The target was a TusA family sulfurtransferase from the Terrabacteria group.

Target sequence: MSASVEELKAIATPVVVDARGVSCPGPILAAKKQIAGVTVGNVMEVLATDSGTLKDIPAWCRKMGHDFLGSFEEAGAIHLFLRKAK

Starting nanobody, numbered sequentially along the chain: QVQLVESGGGLVQAGGSLRLSCAASGRTFSIYSMGWFRQAPGKERESVAAIRWSGGSTHYADSVKGRFTISRDNSKNTVYLQMNSLKPEDTAVYYCAATVLPRDPGGVSENYWGQGTQVTVSS

In silico complex, binder last:
Amino acid sequence: MSASVEELKAIATPVVVDARGVSCPGPILAAKKQIAGVTVGNVMEVLATDSGTLKDIPAWCRKMGHDFLGSFEEAGAIHLFLRKAK
Amino acid sequence: QVQLVESGGGLVQAGGSLRLSCAASGRTFSIYSMGWFRQAPGKERESVAAIRWSGGSTHYADSVKGRFTISRDNSKNTVYLQMNSLKPEDTAVYYCAATVLPRDPGGVSENYWGQGTQVTVSS
């Protein structure tokens, strides 16, 4: 289930992984590395510029059992949101 | 490191207004977002308002929409919370928070918090 852009922007203090300017598969590798430090139930926001993330991040969430909440584009960046489920 | 200093709290009559300020210093170039949280006695800390540095988009908790306005000074690393039409239920300690982007690509952000400023709204 995807959240609206307004709902995504309402998430306070997500853990932000800054992968802007990093080519695929760098953004998903960074997310994989950093997800260990996210408490179950909390949100990770991935910043990216490689459009491959729009496919790769949701697929990774599905495979790992995390909740992909949605994404939006703003100010030249892709903002992808997921909630760590386990 | 980022340091956050809040000011502007105090006692105000219901229906009144206050303006909170939060000045950031230190590694401010990497600020991703800033915002305000509040915690009333016996309640969990809740997000009140936030502003993203890139794009300038804002967000408000439903309980404060139309009454509170978050803004940013373009020339300073300072955010403001204009609180209008204050109600006793707005009484809380208000905290400034900042999310700061990592130094290295693929790294993770850090969150910084101010000391808090008391806002008390009398009926």

All structures and binding outcomes described here were computed rather than measured.

## Round 1: T99V

The starting nanobody served as the first template. Its CDR3 residue T99, which grazed target T13 and V16, was changed to valine. Predicted binding was essentially unchanged, and the template was kept. Valine brushed the same residues plus target P14, while binder R52 gained contact with target K9. The threonine hydroxyl was apparently dispensable.

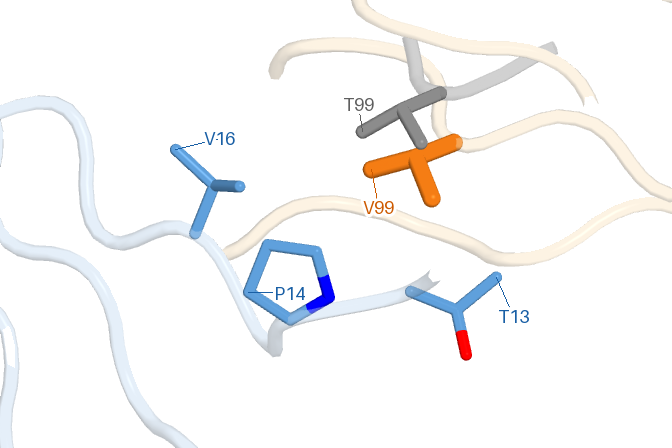
T99V near target T13, P14 and V16, with old side chains gray, new ones orange and target residues blue. In every panel, a dashed line is a polar contact in that particular model; a bond that most other predictions lack is treated as absent in the text.

## Round 2: Y32S/S54K

In CDR1, Y32 lay against target V16, E45, L47 and H79, hydrogen bonding to E45 and H79. S54 in CDR2 only skimmed target E74 and A75. The double mutant was predicted to bind far worse and had no reliable docked structure. Serine could hardly replace the ring's surface or reach, although the lysine may also have contributed.

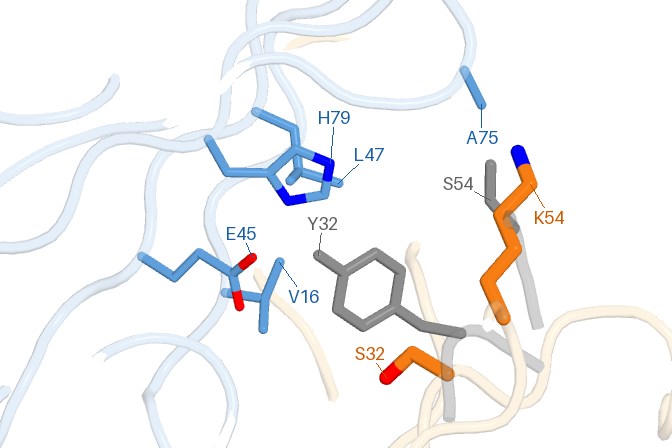
Y32S/S54K with target V16, E45, L47, A75 and H79.

## Round 3: L101Q/N111Y

Two CDR3 residues changed: L101, which rested on target V16, and N111, which lightly touched target T13. The pair was computed to be highly unfavorable, and the complex could not be modelled with confidence. A polar amide may have suited valine poorly, but the added tyrosine clouded the interpretation.

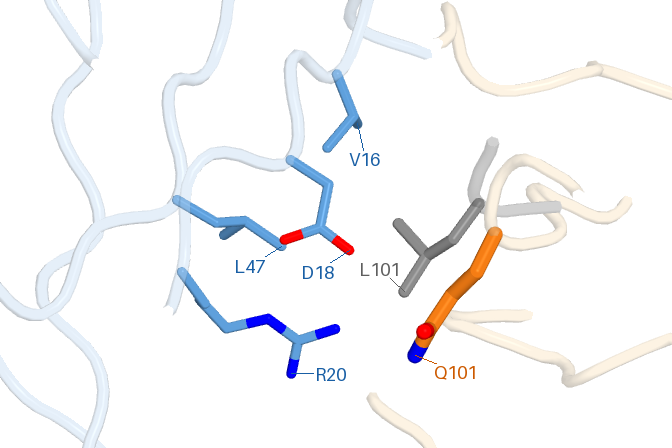
L101Q superimposed beside target V16, D18, R20 and L47.

## Round 4: L101H

Here L101, with its contact to target V16, was changed alone. By the model, the histidine variant was much less likely to bind. No dependable binding geometry emerged, suggesting that this position needed a nonpolar, aliphatic side chain.

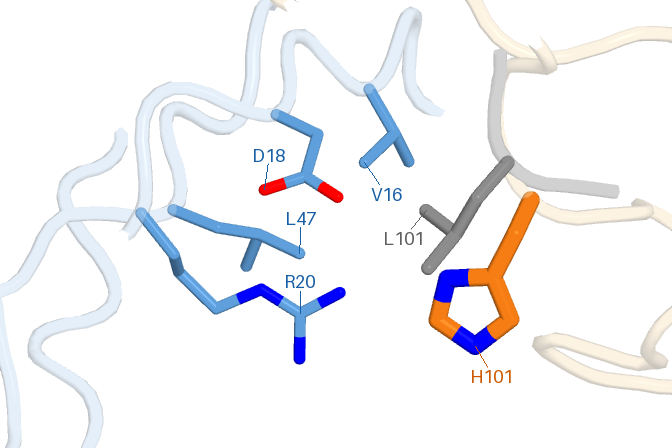
L101H near target V16, D18, R20 and L47.

## Round 5: P102Q

Glutamine replaced P102, a CDR3 residue that sat against target D18. This variant was predicted to bind worse. Glutamine made no consistent target contact, and losing the proline ring may also have loosened the loop.

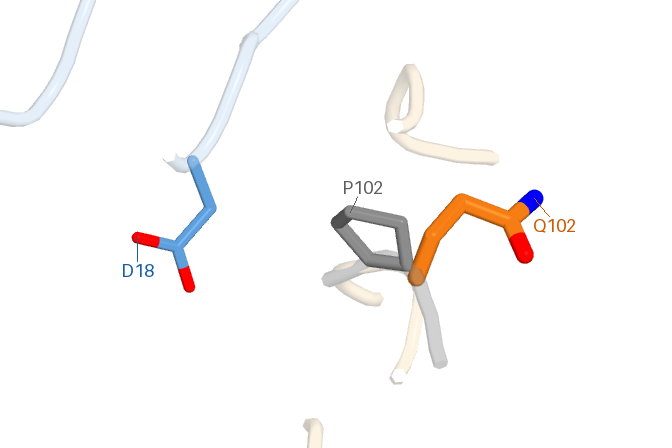
P102Q beside target D18.

## Round 6: R52K/G106D

R52 in CDR2 formed a salt bridge with target E45, and G106 in CDR3 shared a backbone hydrogen bond with target D18. Mutating both was computed to be strongly unfavorable, leaving the binder's placement uncertain. Lysine retained the charge but not arginine's reach, while aspartate may have been repelled by target D18. Either could have been responsible.

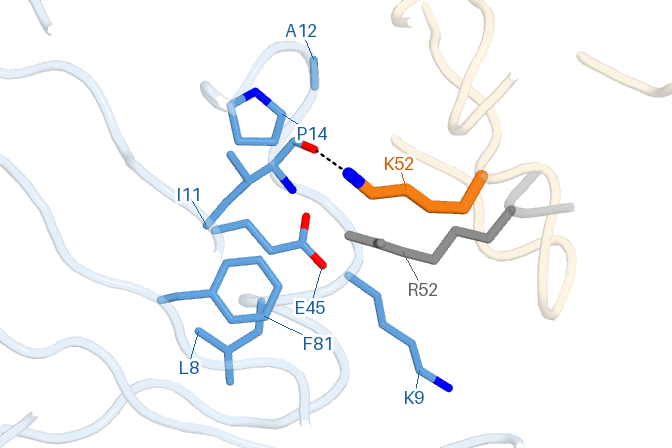
R52K with target K9, E45, F81 and neighboring residues.

## Round 7: L101T/S109D

Both mutated residues contacted target V16: L101 through packing, and S109 in CDR3 through packing and two hydrogen bonds to its backbone. The model made this variant far less likely to bind. It yielded no trustworthy complex, perhaps because a shorter polar residue and a new charge both suited the hydrophobic surroundings poorly.

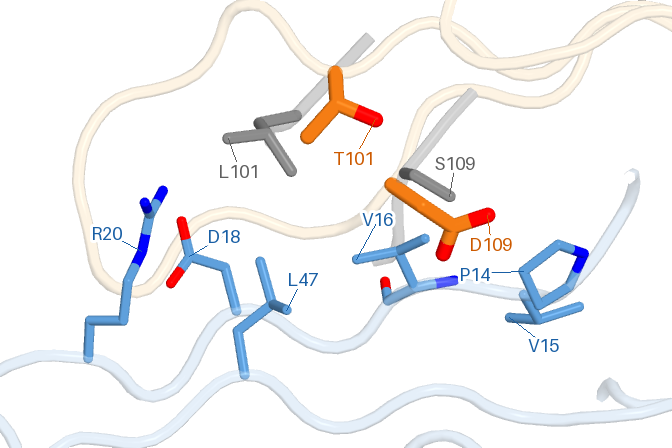
L101T/S109D around target P14, V15, V16 and D18.

## Round 8: S33E/T99V

S33 in CDR1 had no consistent target contact, and T99 only grazed target T13 and V16. The double mutant was predicted to bind better and became the template. E33 hydrogen bonded to the backbone of target T13, V99 packed against that same residue, and binder R52 again reached target K9. Since T99V alone had been neutral, the longer glutamate probably supplied the gain, though it may have needed the valine beside it.

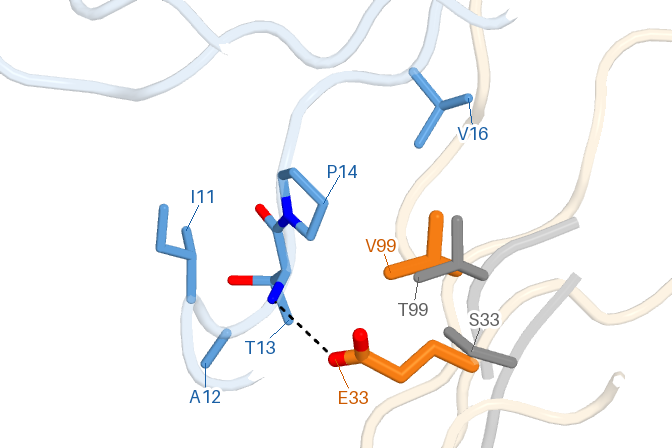
S33E/T99V near target A12, T13, P14 and V16.

## Round 9: V108L

In the new template, V108 of CDR3 leaned on Q34 in a target helix. Enlarging it to leucine was computed to be unfavorable. L108 touched target V15 as well as Q34, and binder L101 regained packing against target V16, so the contacts did not explain the decline.

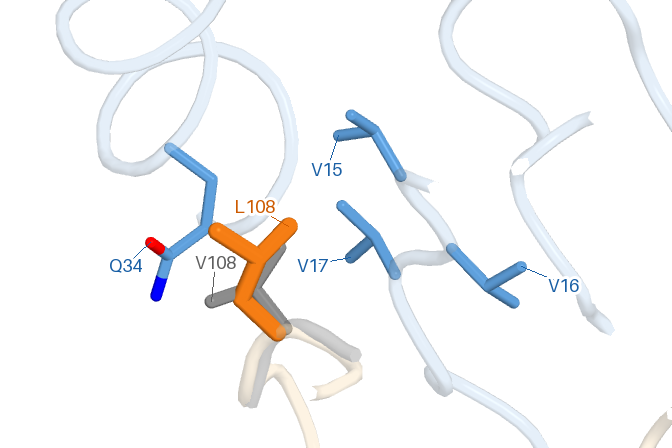
V108L with target V15, V16, V17 and Q34.

## Round 10: R52E/S109D

Acidic residues replaced R52, which touched target K9 and paired with target E45, and S109, which bonded to the target V16 backbone. The variant was predicted to bind much worse, with no convincing docking. Charge reversal opposite E45 was a plausible cause, but S109D could have been damaging by itself.

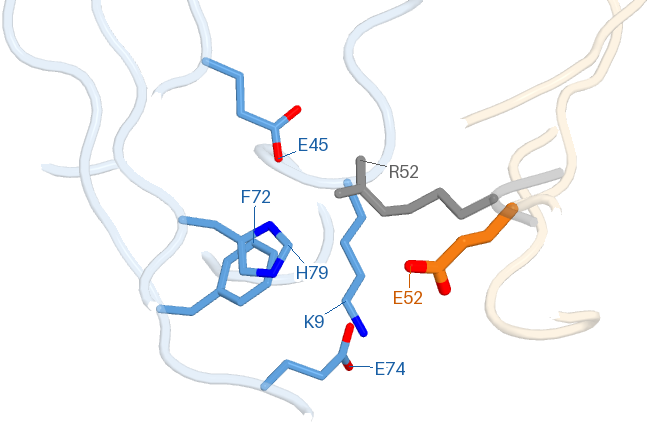
R52E superimposed near target K9, E45 and H79.

## Round 11: P105L/S109N

P105 in CDR3 brushed target D18 and V22, while S109 held the backbone of target V16. This combination was far less likely to bind, by the model, and its orientation remained unresolved. Even uncharged asparagine may have been too large at 109, or removing proline may have reshaped the loop.

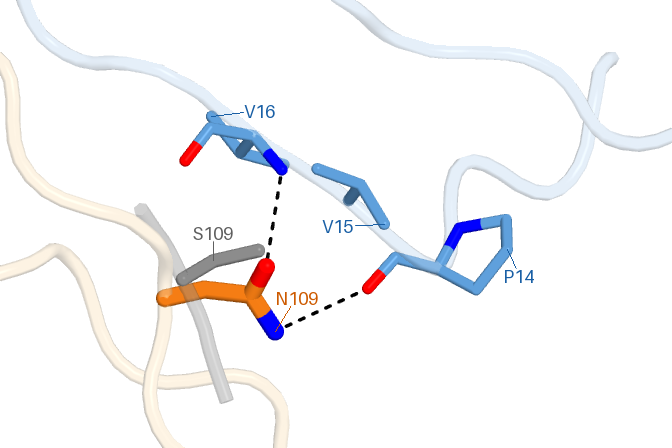
S109N beside target P14, V15 and V16.

## Round 12: S57H

Histidine replaced S57, a CDR2 residue in slight contact with target K9. The mutation was computed to be favorable and joined S33E/T99V in the template. H57 packed against K9 and hydrogen bonded to target E6, probably because its ring could reach a helix that serine only skirted.

The wider interface also shifted. Binder E33 gained a second hydrogen bond to target T13, and L101 packed on target V16. Binder F37 and V99 lost their packing on T13, as did H59 on target A10.

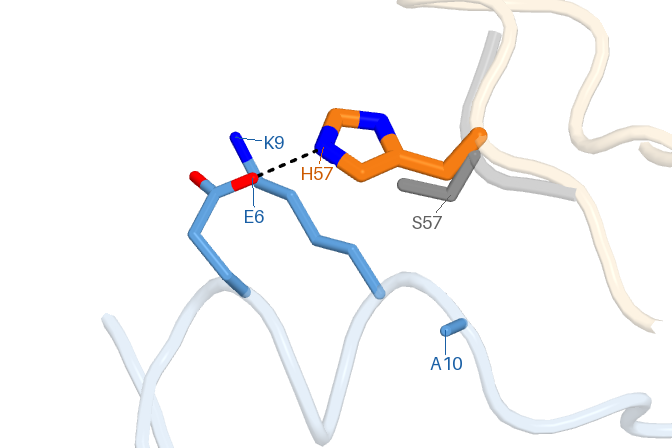
S57H in superposition with target E6, K9 and A10.

## Round 13: S109F

S109, still hydrogen bonded to the backbone of target V16, was now mutated alone. The phenylalanine variant was predicted to bind far worse and gave no credible complex. The ring lacked a hydroxyl and probably crowded the paired backbones. Together with the aspartate and asparagine variants, this suggested a site closely fitted to serine.

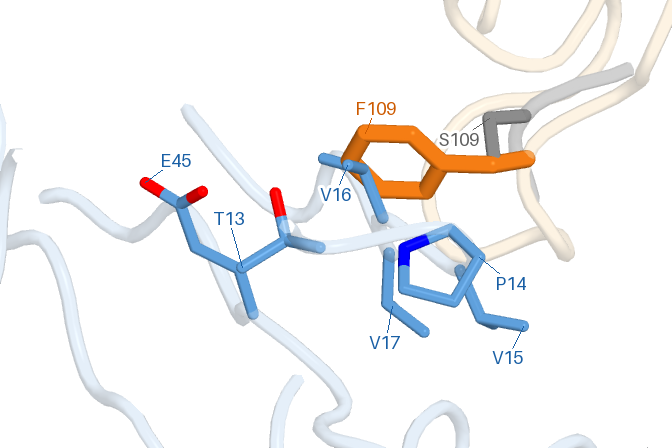
S109F superimposed near target P14, V15, V16 and V17.

## Round 14: T58D/H59T

In CDR2, T58 skimmed target A10 and H59 rested on target A12. Changing both was computed to be very unfavorable. D58 made no lasting contact and T59 only grazed A10, although binder H57 now packed there. Loss of the ring against A12 may have mattered, but the mutations were not separated.

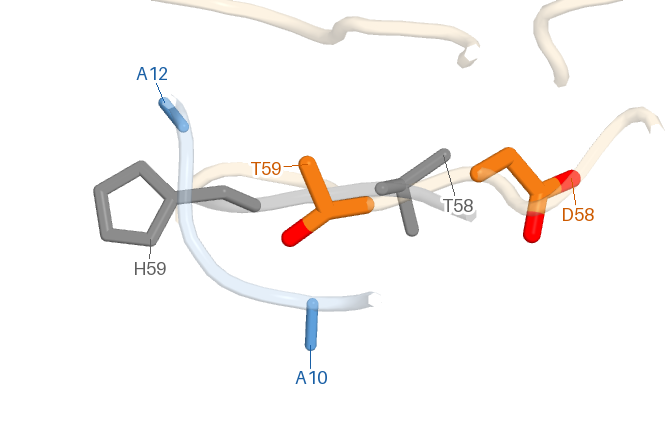
T58D/H59T beside target A10 and A12.

## Round 15: Y32N

Y32 covered target V16, E45 and L47 and hydrogen bonded to target E45 and H79. With asparagine there, the nanobody was predicted to bind much worse. N32 merely brushed V16 and E45. Elsewhere, binder F37, H59 and V99 recovered their earlier packing, but E33 lost a hydrogen bond to target T13 and R52 lost one to the target K9 backbone. Like serine, asparagine seemed too short to do the work of tyrosine.

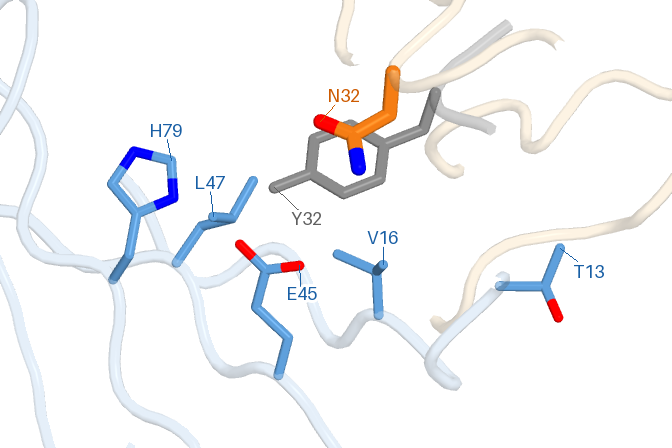
Y32N with target V16, E45, L47 and H79.

## Round 16: G106W

Tryptophan replaced G106, whose backbone bonded to that of target D18. By the model, binding became far less likely. W106 packed against target V22, G26, L29 and A30 and made a backbone hydrogen bond to target Q34, yet both it and binder G107 lost their bonds to D18. The contact shifts around binder E33 and R52 seen in round 15 recurred. The added surface apparently could not compensate for disrupted backbone pairing.

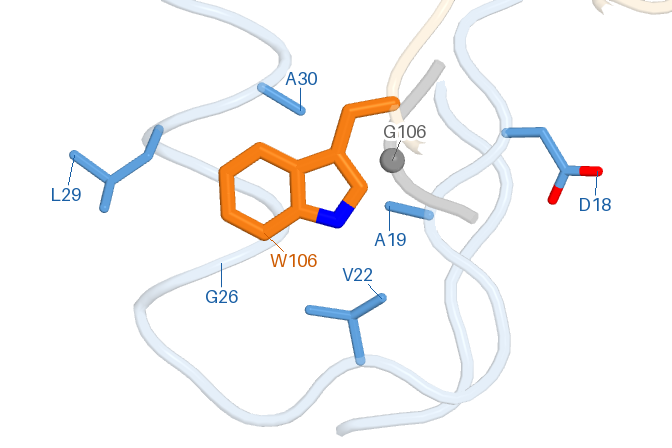
G106W among target D18, V22, G26, L29 and A30.

## Round 17: A50K/G106R

A50 in CDR2 lightly touched target A12, and G106 paired with the target D18 backbone. Two basic residues here were computed to be strongly unfavorable, and no reliable arrangement was found. With acidic, aromatic and basic replacements all faring poorly, position 106 probably needed glycine's small size or flexibility, though A50K remained a possible contributor.

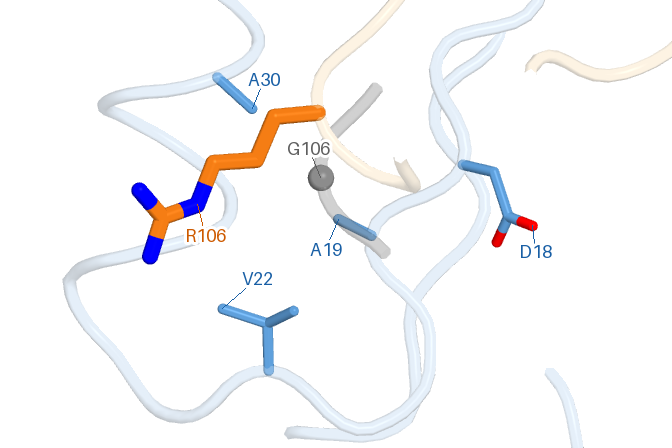
G106R near target D18, A19, V22 and A30.

## Round 18: A50P/S109D

This round altered A50, at the fringe of target A12, and S109, bonded to target V16. The variant was predicted to bind far worse and could not be placed confidently. S109D had accompanied such outcomes twice before, but proline could also have distorted the binder's strand.

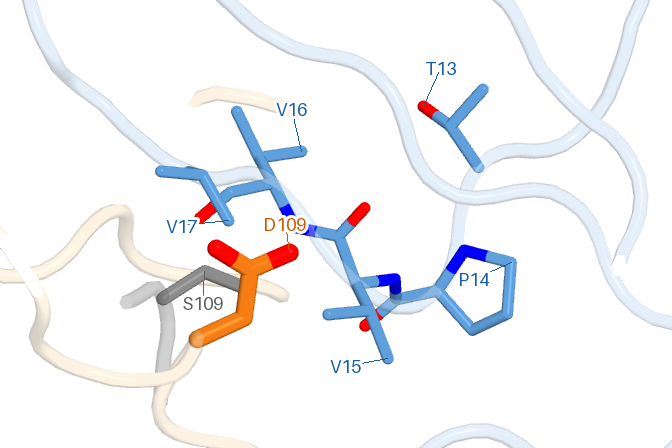
S109D superimposed beside target P14, V15, V16 and V17.

## Round 19: P102Q/P105R

Two CDR3 prolines were replaced: P102, against target D18, and P105, which grazed target D18, R20 and V22. The pair was computed to be highly unfavorable. Neither new residue held a target contact, and the shifts elsewhere matched round 15. P102Q alone had cost less in an earlier template, hinting that P105 also helped shape the loop.

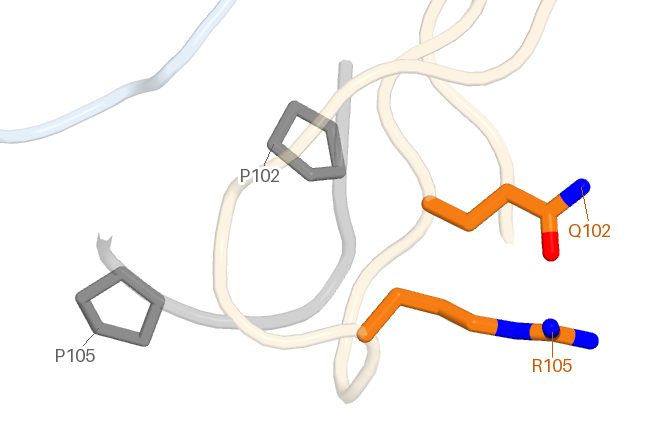
P102Q/P105R in superposition, with no target residue close enough to be drawn.

## What the predictions favored

The best design, S33E/S57H/T99V, was predicted to bind far better than the starting nanobody, with moderate confidence in its modelled interface.

Final sequence: QVQLVESGGGLVQAGGSLRLSCAASGRTFSIYEMGWFRQAPGKERESVAAIRWSGGHTHYADSVKGRFTISRDNSKNTVYLQMNSLKPEDTAVYYCAAVVLPRDPGGVSENYWGQGTQVTVSS

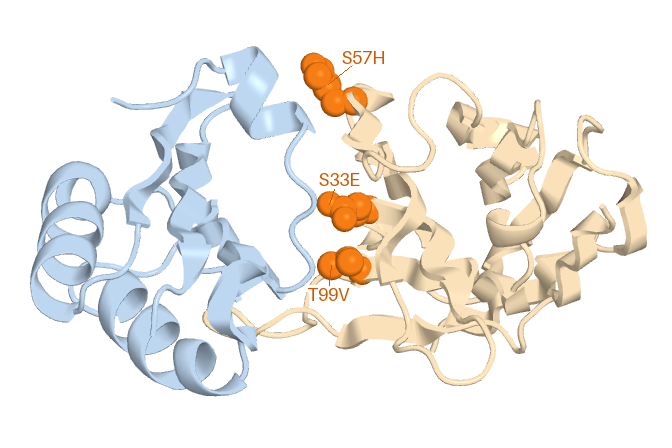
The final complex, with the target pale blue, the binder pale orange and the mutated side chains as orange spheres.

The predictions favored a CDR3 backbone paired with the target strand at V16 and D18, using glycine at binder positions 106 and 107 and serine at 109. Leucine at 101, proline at 102 and valine at 108 supplied the surrounding packing. Tyrosine at 32 combined hydrophobic cover with hydrogen bonds to target E45 and H79, while arginine at 52 paired with E45, though it was never changed alone.

The predicted gains came with longer polar side chains at underused positions: glutamate at binder 33 reaching target T13, and histidine at 57 reaching target E6 and K9. The model disfavored shrinking binder Y32, making L101 polar, replacing P102, and adding bulk at 106, 108 or 109, even when that bulk created new contacts.